Student: A tryptophan in one of the target's loops touches both chains of this antibody Fv. The target is a bacterial Immunity protein 35 domain-containing protein.

Target sequence: MTDLLTLAFEWRKSNGYIDKGGVIVLLDYEIQGWVDLLRNPEHWEPGCIAITEDGTLYKAIGGNSYDGADRWQILEKI

Starting heavy and light chains, each numbered sequentially: VH: EVQLVESGGGLVQPGGSLRLSCAASGFTVSDNYIHWVRQAPGKGLEWVASILPSDGDISYADSVKGRFTISADTSKNTAYLQMNSLRAEDTAVYYCARALDIEGEVYVWFGPIGYWGQGTLVTVSS VL: DIQMTQSPSSLSASVGDRVTITCRASQSILSALAWYQQKPGKAPKLLIYSASTLQSGVPSRFSGSRSGTDFTLTISSLQPEDFATYYCQQSRSGITFGQGTKVEIK

Modelled complex:
């Protein structure tokens, strides 16, 4: 969790996304991208983590790697 | 209006060289991924090379590495493909293309191609 | 390298038919999949990006879907202007196109 927050912040810093809101999406500790708001869980593999700029974490859960995830579940609010 | 206009195609012998140009208007090449994609007669699409001029981010397909060089001149708003050591299998229509900017989304990989030029034909034949 | 296996390579259909074209990626590409339409002598035209998002100005009879590494383009009711060649394209790691599907009038 802490390592994921650090990865997301460093990506925002390096790419000019500080104060841009949205979420950073990661899979297996690898940055996948940034999206302006959380949506379309079926576009992501189950297990993806989305992190808001305020440090709230969501996990893509349900479904399978073949169909994508069913929903984003909140994990932690910071 | 976004436009891409390729030029510089023609007939060249095997082993020869040719330089393609992609003149852009309606946007600035320095901040956009520019792609070259080719299509052999009667065949499918094949990605050749990409550049993001502001970052110097350049990529090539394995089939052209070491022979082709992509570049950009931002003062002329133009991208180039220098093709050396040409082979018969390089015969194709060459398209210049620009990535689509997806509002509200940024990925660590390339995006879709949103804009295409009309293409320029390169024929490599003895 | 990520290979895109597109099928069928060609098909014949009538106006009004439902047409389905598939692409399979050799490894996970998430949703980094686009579909293009190309008519003879013309540059490709973007139809769908991010696997299922319809590009502006594209008719709603076109749709895209994903199941794992299998991607589908569907034309719900084929129109005369839809006879063309269709390509999928991944952009997760480099850029790779499928070999194309030619849709012909029956």
């Amino acid at each position: 969790m802490t390592d994921l927050l650090t990865l997301a912040f460093e990506w925002r810093k390096s790419n000019g996304y500080i104060d841009k809101g949205g979420v950073i999406v990661l899979l297996d500790y690898e940055i996948q991208g940034w999206v302006d708001l959380l949506r379309n869980p079926e576009h992501w593999e189950p297990g993806c983590i989305a992190i808001t700029e305020d440090g709230t974490l969501y996990k893509a859960i349900g479904g399978n790697s073949y169909d994508g995830a069913d929903r984003w579940q909140i994990l932690e609010k910071i | 209006e976004v436009q891409l206009v390729e030029s510089g195609g023609g007939l060249v012998q095997p082993g020869g060289s040719l330089r393609l140009s992609c003149a852009a208007s309606g946007f600035t090449v320095s901040d956009n991924y520019i792609h070259w994609v080719r299509q052999a007669p009667g065949k499918g699409l094949e990605w050749v090379a990409s550049i993001l001029p502001s970052d110097g981010d350049i990529s090539y397909a394995d089939s052209v590495k070491g022979r082709f060089t992509i570049s950009a001149d931002t003062s002329k708003n133009t991208a180039y493909l220098q093709m050396n050591s040409l082979r018969a299998e390089d015969t194709a229509v060459y398209y210049c293309a620009r990535a689509l900017d997806i509002e509200g989304e940024v990925y660590v990989w390339f995006g879709p191609i949103g804009y295409w030029g009309q293409g320029t034909l390169v024929t490599v034949s003895s | 390298d990520i290979q895109m296996t597109q099928s069928p390579s060609s098909l014949s259909a009538s106006v009004g038919d439902r047409v389905t074209i598939t692409c399979r990626a050799s490894q996970s590409i998430l949703s980094a999949l686009a579909w293009y339409q190309q008519k003879p002598g013309k540059a490709p035209k973007l139809l769908i990006y991010s696997a299922s998002t319809l590009q502006s100005g594209v008719p709603s009879r076109f749709s895209g879907s994903r199941s794992g590494t299998d991607f589908t383009l569907t034309i719900s009711s084929l129109q005369p202007e839809d006879f063309a060649t269709y390509y999928c394209q991944q952009s997760r790691s480099g850029i790779t196109f499928g070999q194309g599907t030619k849709v012909e009038i029956k």

How does the antibody sit?

Tutor: That tryptophan is target Trp44, and it meets heavy Tyr107, heavy Trp109 and light Leu30. Heavy CDR-H3 also forms backbone hydrogen bonds with target Gln32, Trp34 and Asp36. All structures and binding outcomes here come from computation, not measurement.

Student: The first candidate takes heavy glycine 104 to leucine and heavy valine 108 to isoleucine. What happens?

Tutor: Predicted binding is greatly reduced, and no reliable pose emerges. Gly104 bonds to target Asp36, while Val108 bonds to Gln32 and rests against it and Ile31. Extra bulk may disturb that backbone pairing, but either substitution could be responsible.

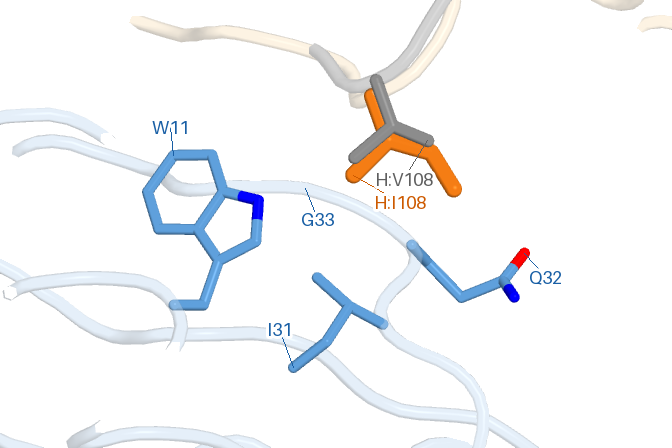
Heavy valine 108 to isoleucine near target Ile31 and Gln32, with the old side chain gray, the new one orange and target residues blue. Only one of the repeated predictions is pictured each time, with dashes for its possible hydrogen bonds; some don't hold up in repeat predictions, and the text doesn't count them.

Student: What about heavy asparagine 32 to histidine with light serine 31 to valine?

Tutor: Predicted affinity is higher, and this becomes the parent sequence, the design that further substitutions build on. Light Val31 lies against target His43 as serine did, perhaps offering the ring a better nonpolar surface, and light Gly68 gains a hydrogen bond to target Asp67. Heavy position 32 has no lasting contact either way, though it may still contribute.

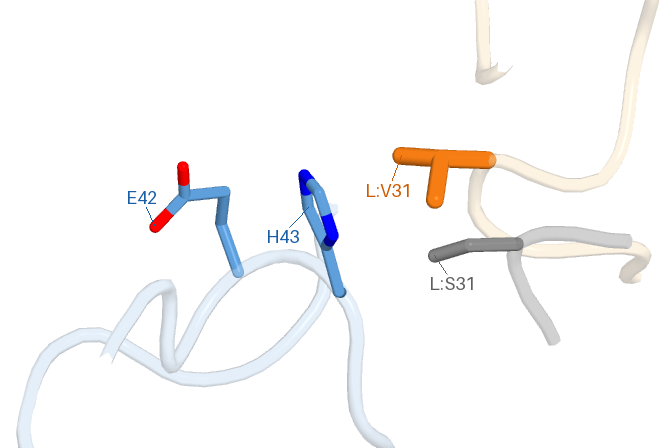
Light serine 31 to valine beside target Glu42 and His43.

Student: Heavy glycine 104 to asparagine, plus light leucine 30 to histidine?

Tutor: The pair is computed to be strongly unfavorable, leaving the pose uncertain. In the parent sequence, Leu30 packs against target Trp44 and Glu45. A polar ring may suit that spot poorly, or asparagine may crowd the backbone bond to Asp36.

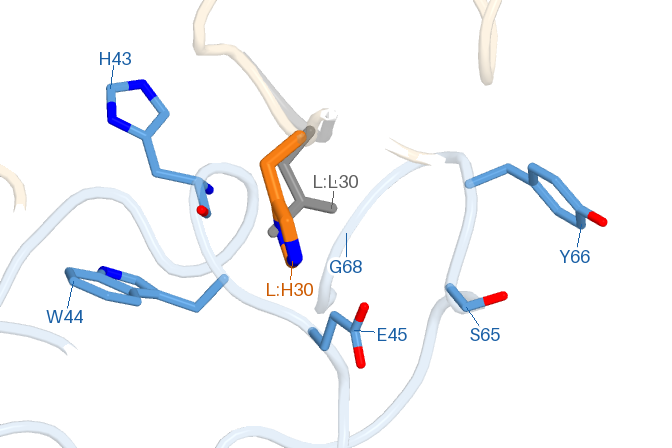
Light leucine 30 to histidine, overlaid on the earlier pose, near target His43, Trp44 and Glu45.

Student: And heavy glutamate 103 to leucine with heavy glycine 104 to serine?

Tutor: Predicted binding is essentially unchanged, so the parent sequence stays. Ser104 keeps the bond to target Asp36, suggesting a small side chain fits. Position 103 goes from grazing Arg39 to grazing Trp34. Heavy Tyr107 gains a hydrogen bond to target His43, possibly offsetting the loss of heavy Glu105's salt bridge to Arg39.

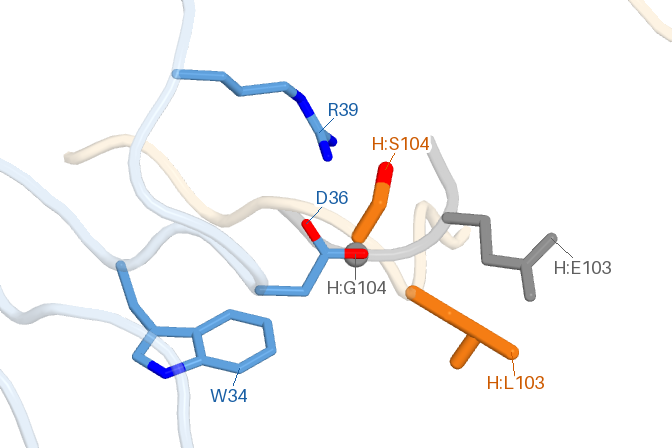
Heavy glutamate 103 to leucine and glycine 104 to serine, with target Trp34, Asp36 and Arg39.

Student: How does heavy tyrosine 107 to aspartate fare?

Tutor: Predicted affinity is far lower, with no dependable pose. Tyrosine lays its ring against target Trp44. A short, charged aspartate probably cannot replace that packing, and would be costly to bury.

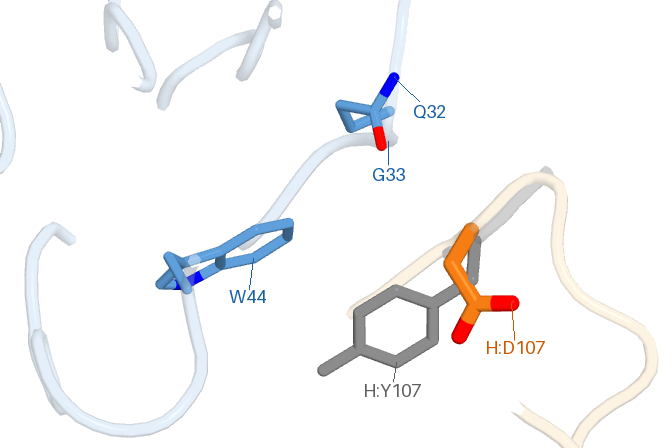
Heavy tyrosine 107 to aspartate near target Gln32, Gly33 and Trp44.

Student: Heavy valine 106 to isoleucine?

Tutor: This leaves predicted binding about the same, and it is not kept. Both residues nestle against target Trp11, Tyr17 and Trp34 and bond to Trp34's backbone. Both branch at the beta carbon, which suits an extended strand, and the extra carbon apparently adds little.

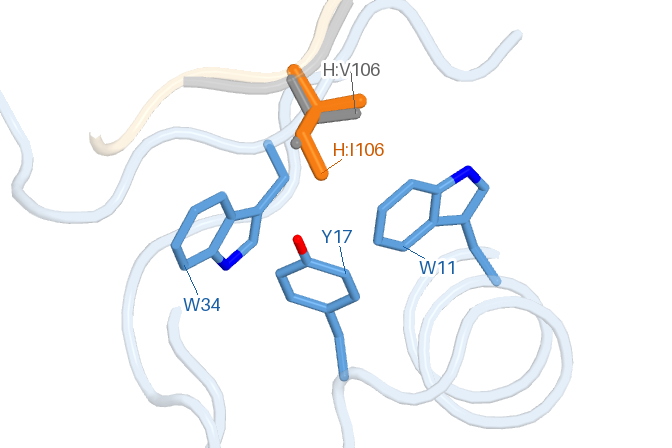
Heavy valine 106 to isoleucine among target Trp11, Tyr17 and Trp34.

Student: What of heavy valine 106 to leucine alongside heavy tryptophan 109 to tyrosine?

Tutor: Predicted binding is sharply reduced, and the antibody cannot be placed with confidence. Leucine branches farther out and may fit the aromatic cluster badly, while tyrosine offers less surface where Trp109 meets target Trp44. The two effects cannot be separated.

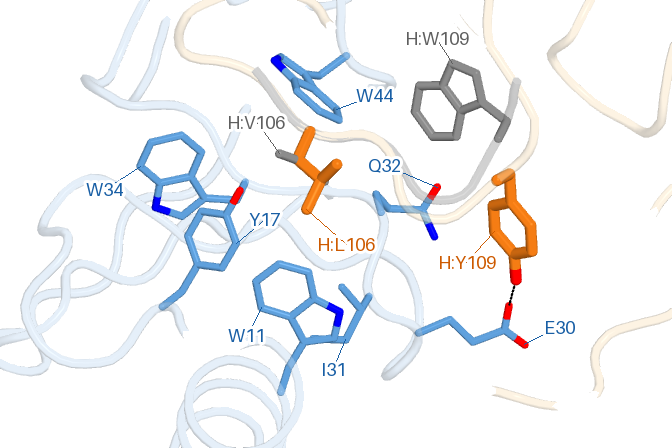
Heavy valine 106 to leucine and tryptophan 109 to tyrosine, with target residues including Trp11, Tyr17, Trp34 and Trp44.

Student: Light leucine 30 to proline?

Tutor: That substitution is computed to be unfavorable. Leucine's packing on target Trp44 and Glu45 gives way to glancing contacts with His43, Glu45 and Ser65. Proline seems too short to reach the tryptophan.

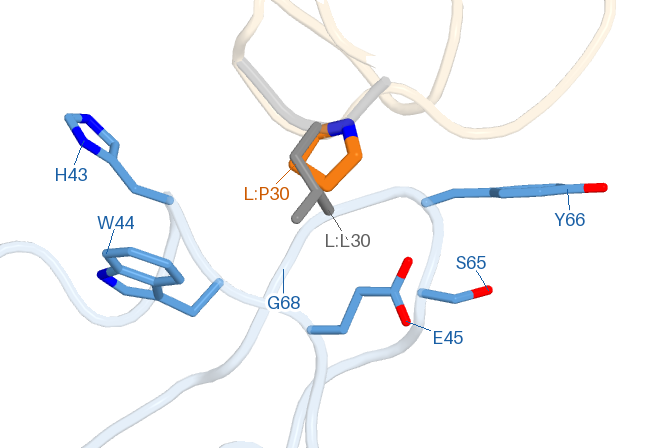
Light leucine 30 to proline near target His43, Trp44, Glu45 and Ser65.

Student: And light serine 28 to aspartate?

Tutor: Predicted affinity is much lower, and no trustworthy pose remains. Serine hydrogen-bonds to the backbone of target Ser65. If its hydroxyl is the donor, aspartate could not stand in, and the new charge may also repel nearby target Glu45.

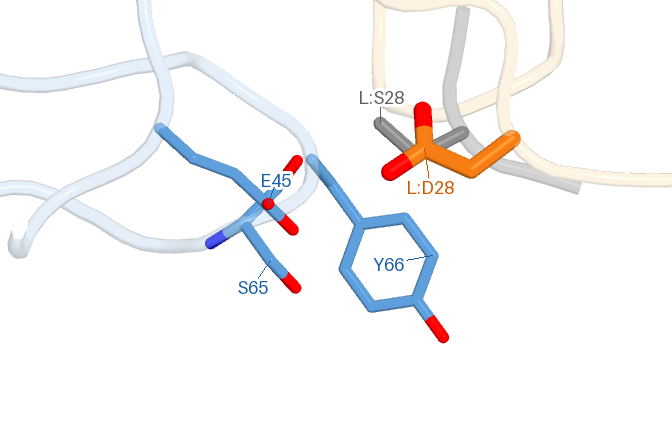
Light serine 28 to aspartate beside target Glu45, Ser65 and Tyr66.

Student: Suppose we take heavy valine 106 to arginine and light arginine 92 to aspartate?

Tutor: Predicted binding is severely reduced, without a clear pose. Arg92 only brushes target Gln32, whereas Val106 sits against three aromatic rings. I suspect the long, charged arginine fits there poorly, though the light-chain charge reversal could matter too.

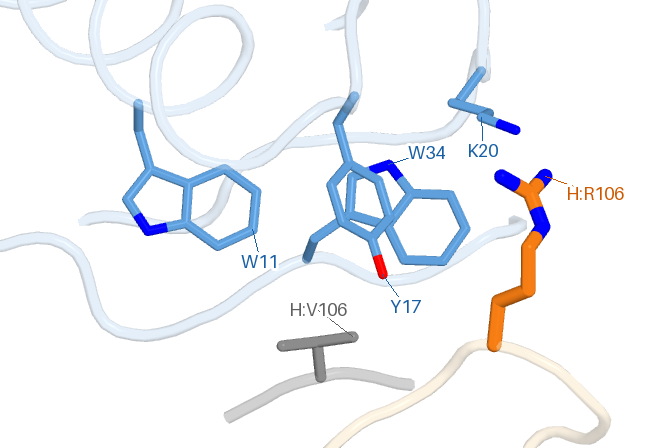
Heavy valine 106 to arginine, overlaid on the earlier pose, with target Trp11, Tyr17, Lys20 and Trp34.

Student: Heavy valine 108 to proline with light serine 28 to leucine?

Tutor: Here predicted affinity is lower. Proline, which has no amide hydrogen, still touches target Gln32 but loses the backbone bond and the Ile31 contact. Leu28 trades serine's hydrogen bond for packing on target Ser65 and Tyr66, and light Gly68 loses its bond to Asp67. Any of these losses could contribute.

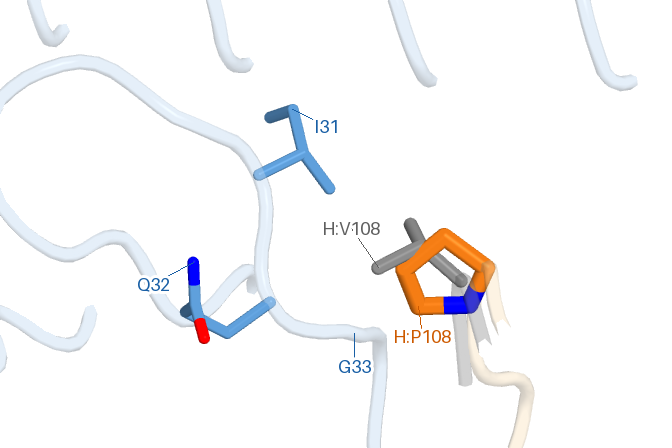
Heavy valine 108 to proline next to target Ile31, Gln32 and Gly33.

Student: What does heavy glycine 111 to asparagine do?

Tutor: Predicted binding is improved, making this candidate the parent sequence. Neither residue has a steady target contact, yet heavy Glu105 gains hydrogen bonds to target Asn40 and His43, and heavy Tyr107 gains one to His43. Replacing a flexible glycine may settle the loop.

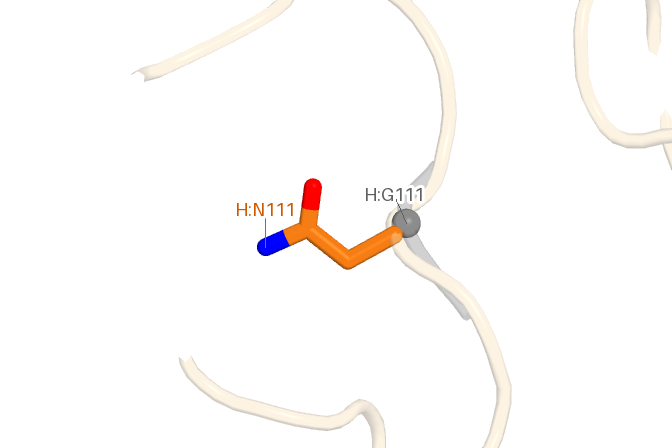
Heavy glycine 111 to asparagine, with no target residue close enough to draw.

Student: Heavy tyrosine 107 to phenylalanine and heavy phenylalanine 110 to glycine?

Tutor: Together they are computed to be strongly favorable, and both join the parent sequence. Phe107 gives up the hydrogen bond to target His43 but still packs on Trp44, so the hydroxyl looks dispensable. Position 110 has no stable target contact before or after. Heavy Gly104 gains a backbone bond to target Arg39, and heavy Trp109 regains the Gln32 contact it had at the start. The loop may seat better, but neither substitution can be credited alone.

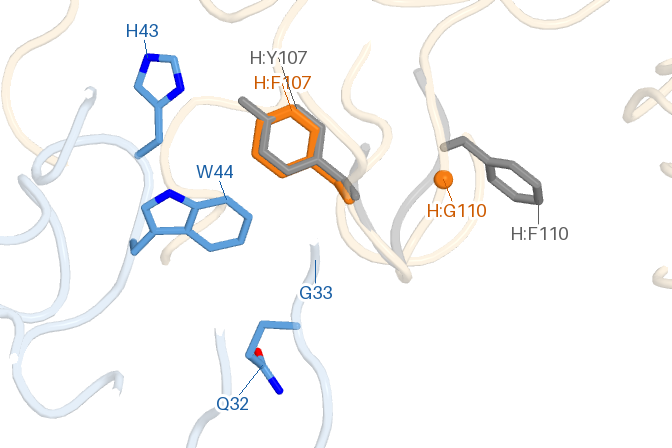
Heavy tyrosine 107 to phenylalanine and phenylalanine 110 to glycine, with target Gln32, Gly33, His43 and Trp44.

Student: How about heavy valine 108 to isoleucine with light leucine 30 to isoleucine?

Tutor: Predicted binding is reduced. Ile108 keeps its bond and packing with target Gln32 but loses Ile31, while Ile30 keeps Glu45 and exchanges Trp44 for His43. Shape seems to matter beyond hydrophobicity at one or both positions.

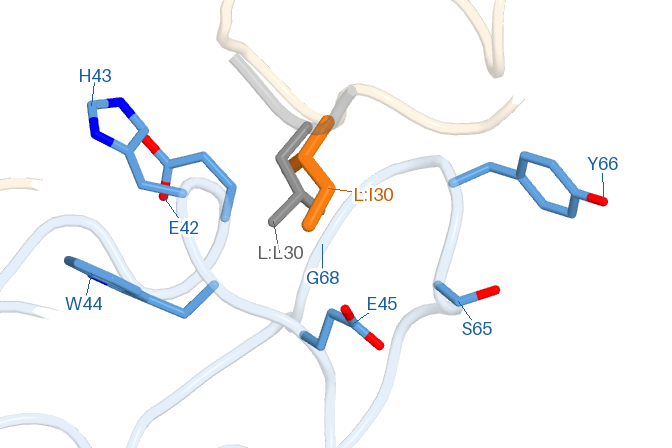
Light leucine 30 to isoleucine near target His43, Trp44 and Glu45.

Student: Light glutamine 55 to alanine?

Tutor: Predicted affinity is about the same, and glutamine stays. Neither side chain at this CDR-L2 position holds a contact with the target.

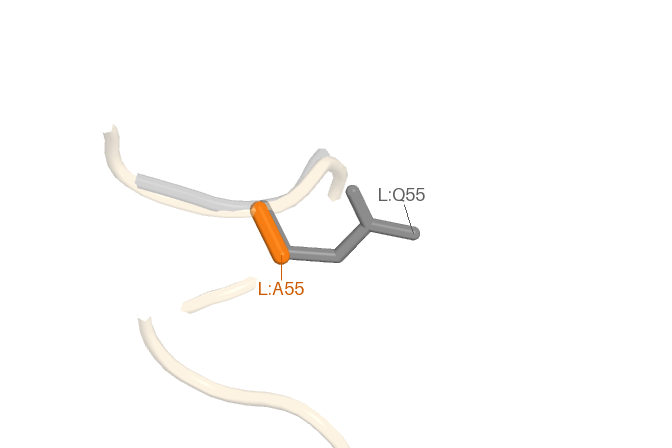
Light glutamine 55 to alanine, with no target residue within drawing range.

Student: Which design is best overall?

Tutor: The parent sequence with heavy His32, Phe107, Gly110 and Asn111 and light Val31. Its predicted binding is greatly improved over the start, and its modelled interface is confident.

Final sequences: VH: EVQLVESGGGLVQPGGSLRLSCAASGFTVSDHYIHWVRQAPGKGLEWVASILPSDGDISYADSVKGRFTISADTSKNTAYLQMNSLRAEDTAVYYCARALDIEGEVFVWGNPIGYWGQGTLVTVSS VL: DIQMTQSPSSLSASVGDRVTITCRASQSILVALAWYQQKPGKAPKLLIYSASTLQSGVPSRFSGSRSGTDFTLTISSLQPEDFATYYCQQSRSGITFGQGTKVEIK

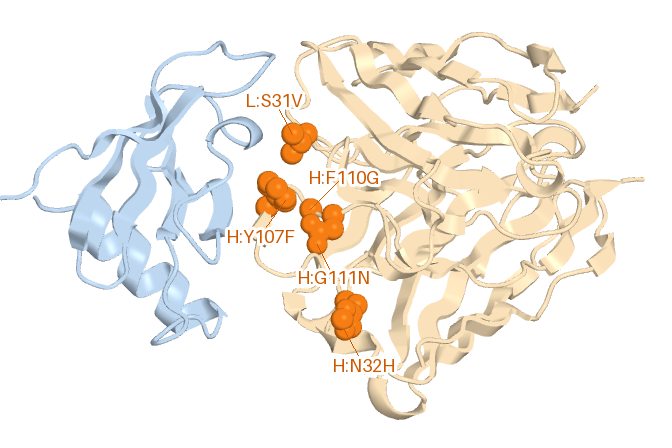
The final complex, with the target pale blue, the antibody pale orange and side chains that differ from the start as orange spheres.

Student: So what does this target want?

Tutor: The predictions favor an extended CDR-H3 whose heavy positions 104, 106 and 108 pair with the backbone of target Asp36, Trp34 and Gln32. They favor glycine or serine at 104, valine or isoleucine at 106 against the aromatic cluster, and valine at 108. Heavy Glu105 supplies hydrogen bonds to target Asn40 and His43, while Asn111, and possibly Gly110, seem to help indirectly.

Target Trp44 is best served by heavy Phe107, heavy Trp109 and light Leu30. Nearby, light Val31 covers target His43, light Ser28 bonds to Ser65, and light framework residues Arg66, Gly68 and Thr69 engage Tyr66 and Asp67.

The predictions argue against aspartate at heavy 107 or light 28, and proline at light 30. On the weaker evidence of paired substitutions, they also discourage larger residues at heavy 104, leucine or arginine at 106, and proline or isoleucine at 108.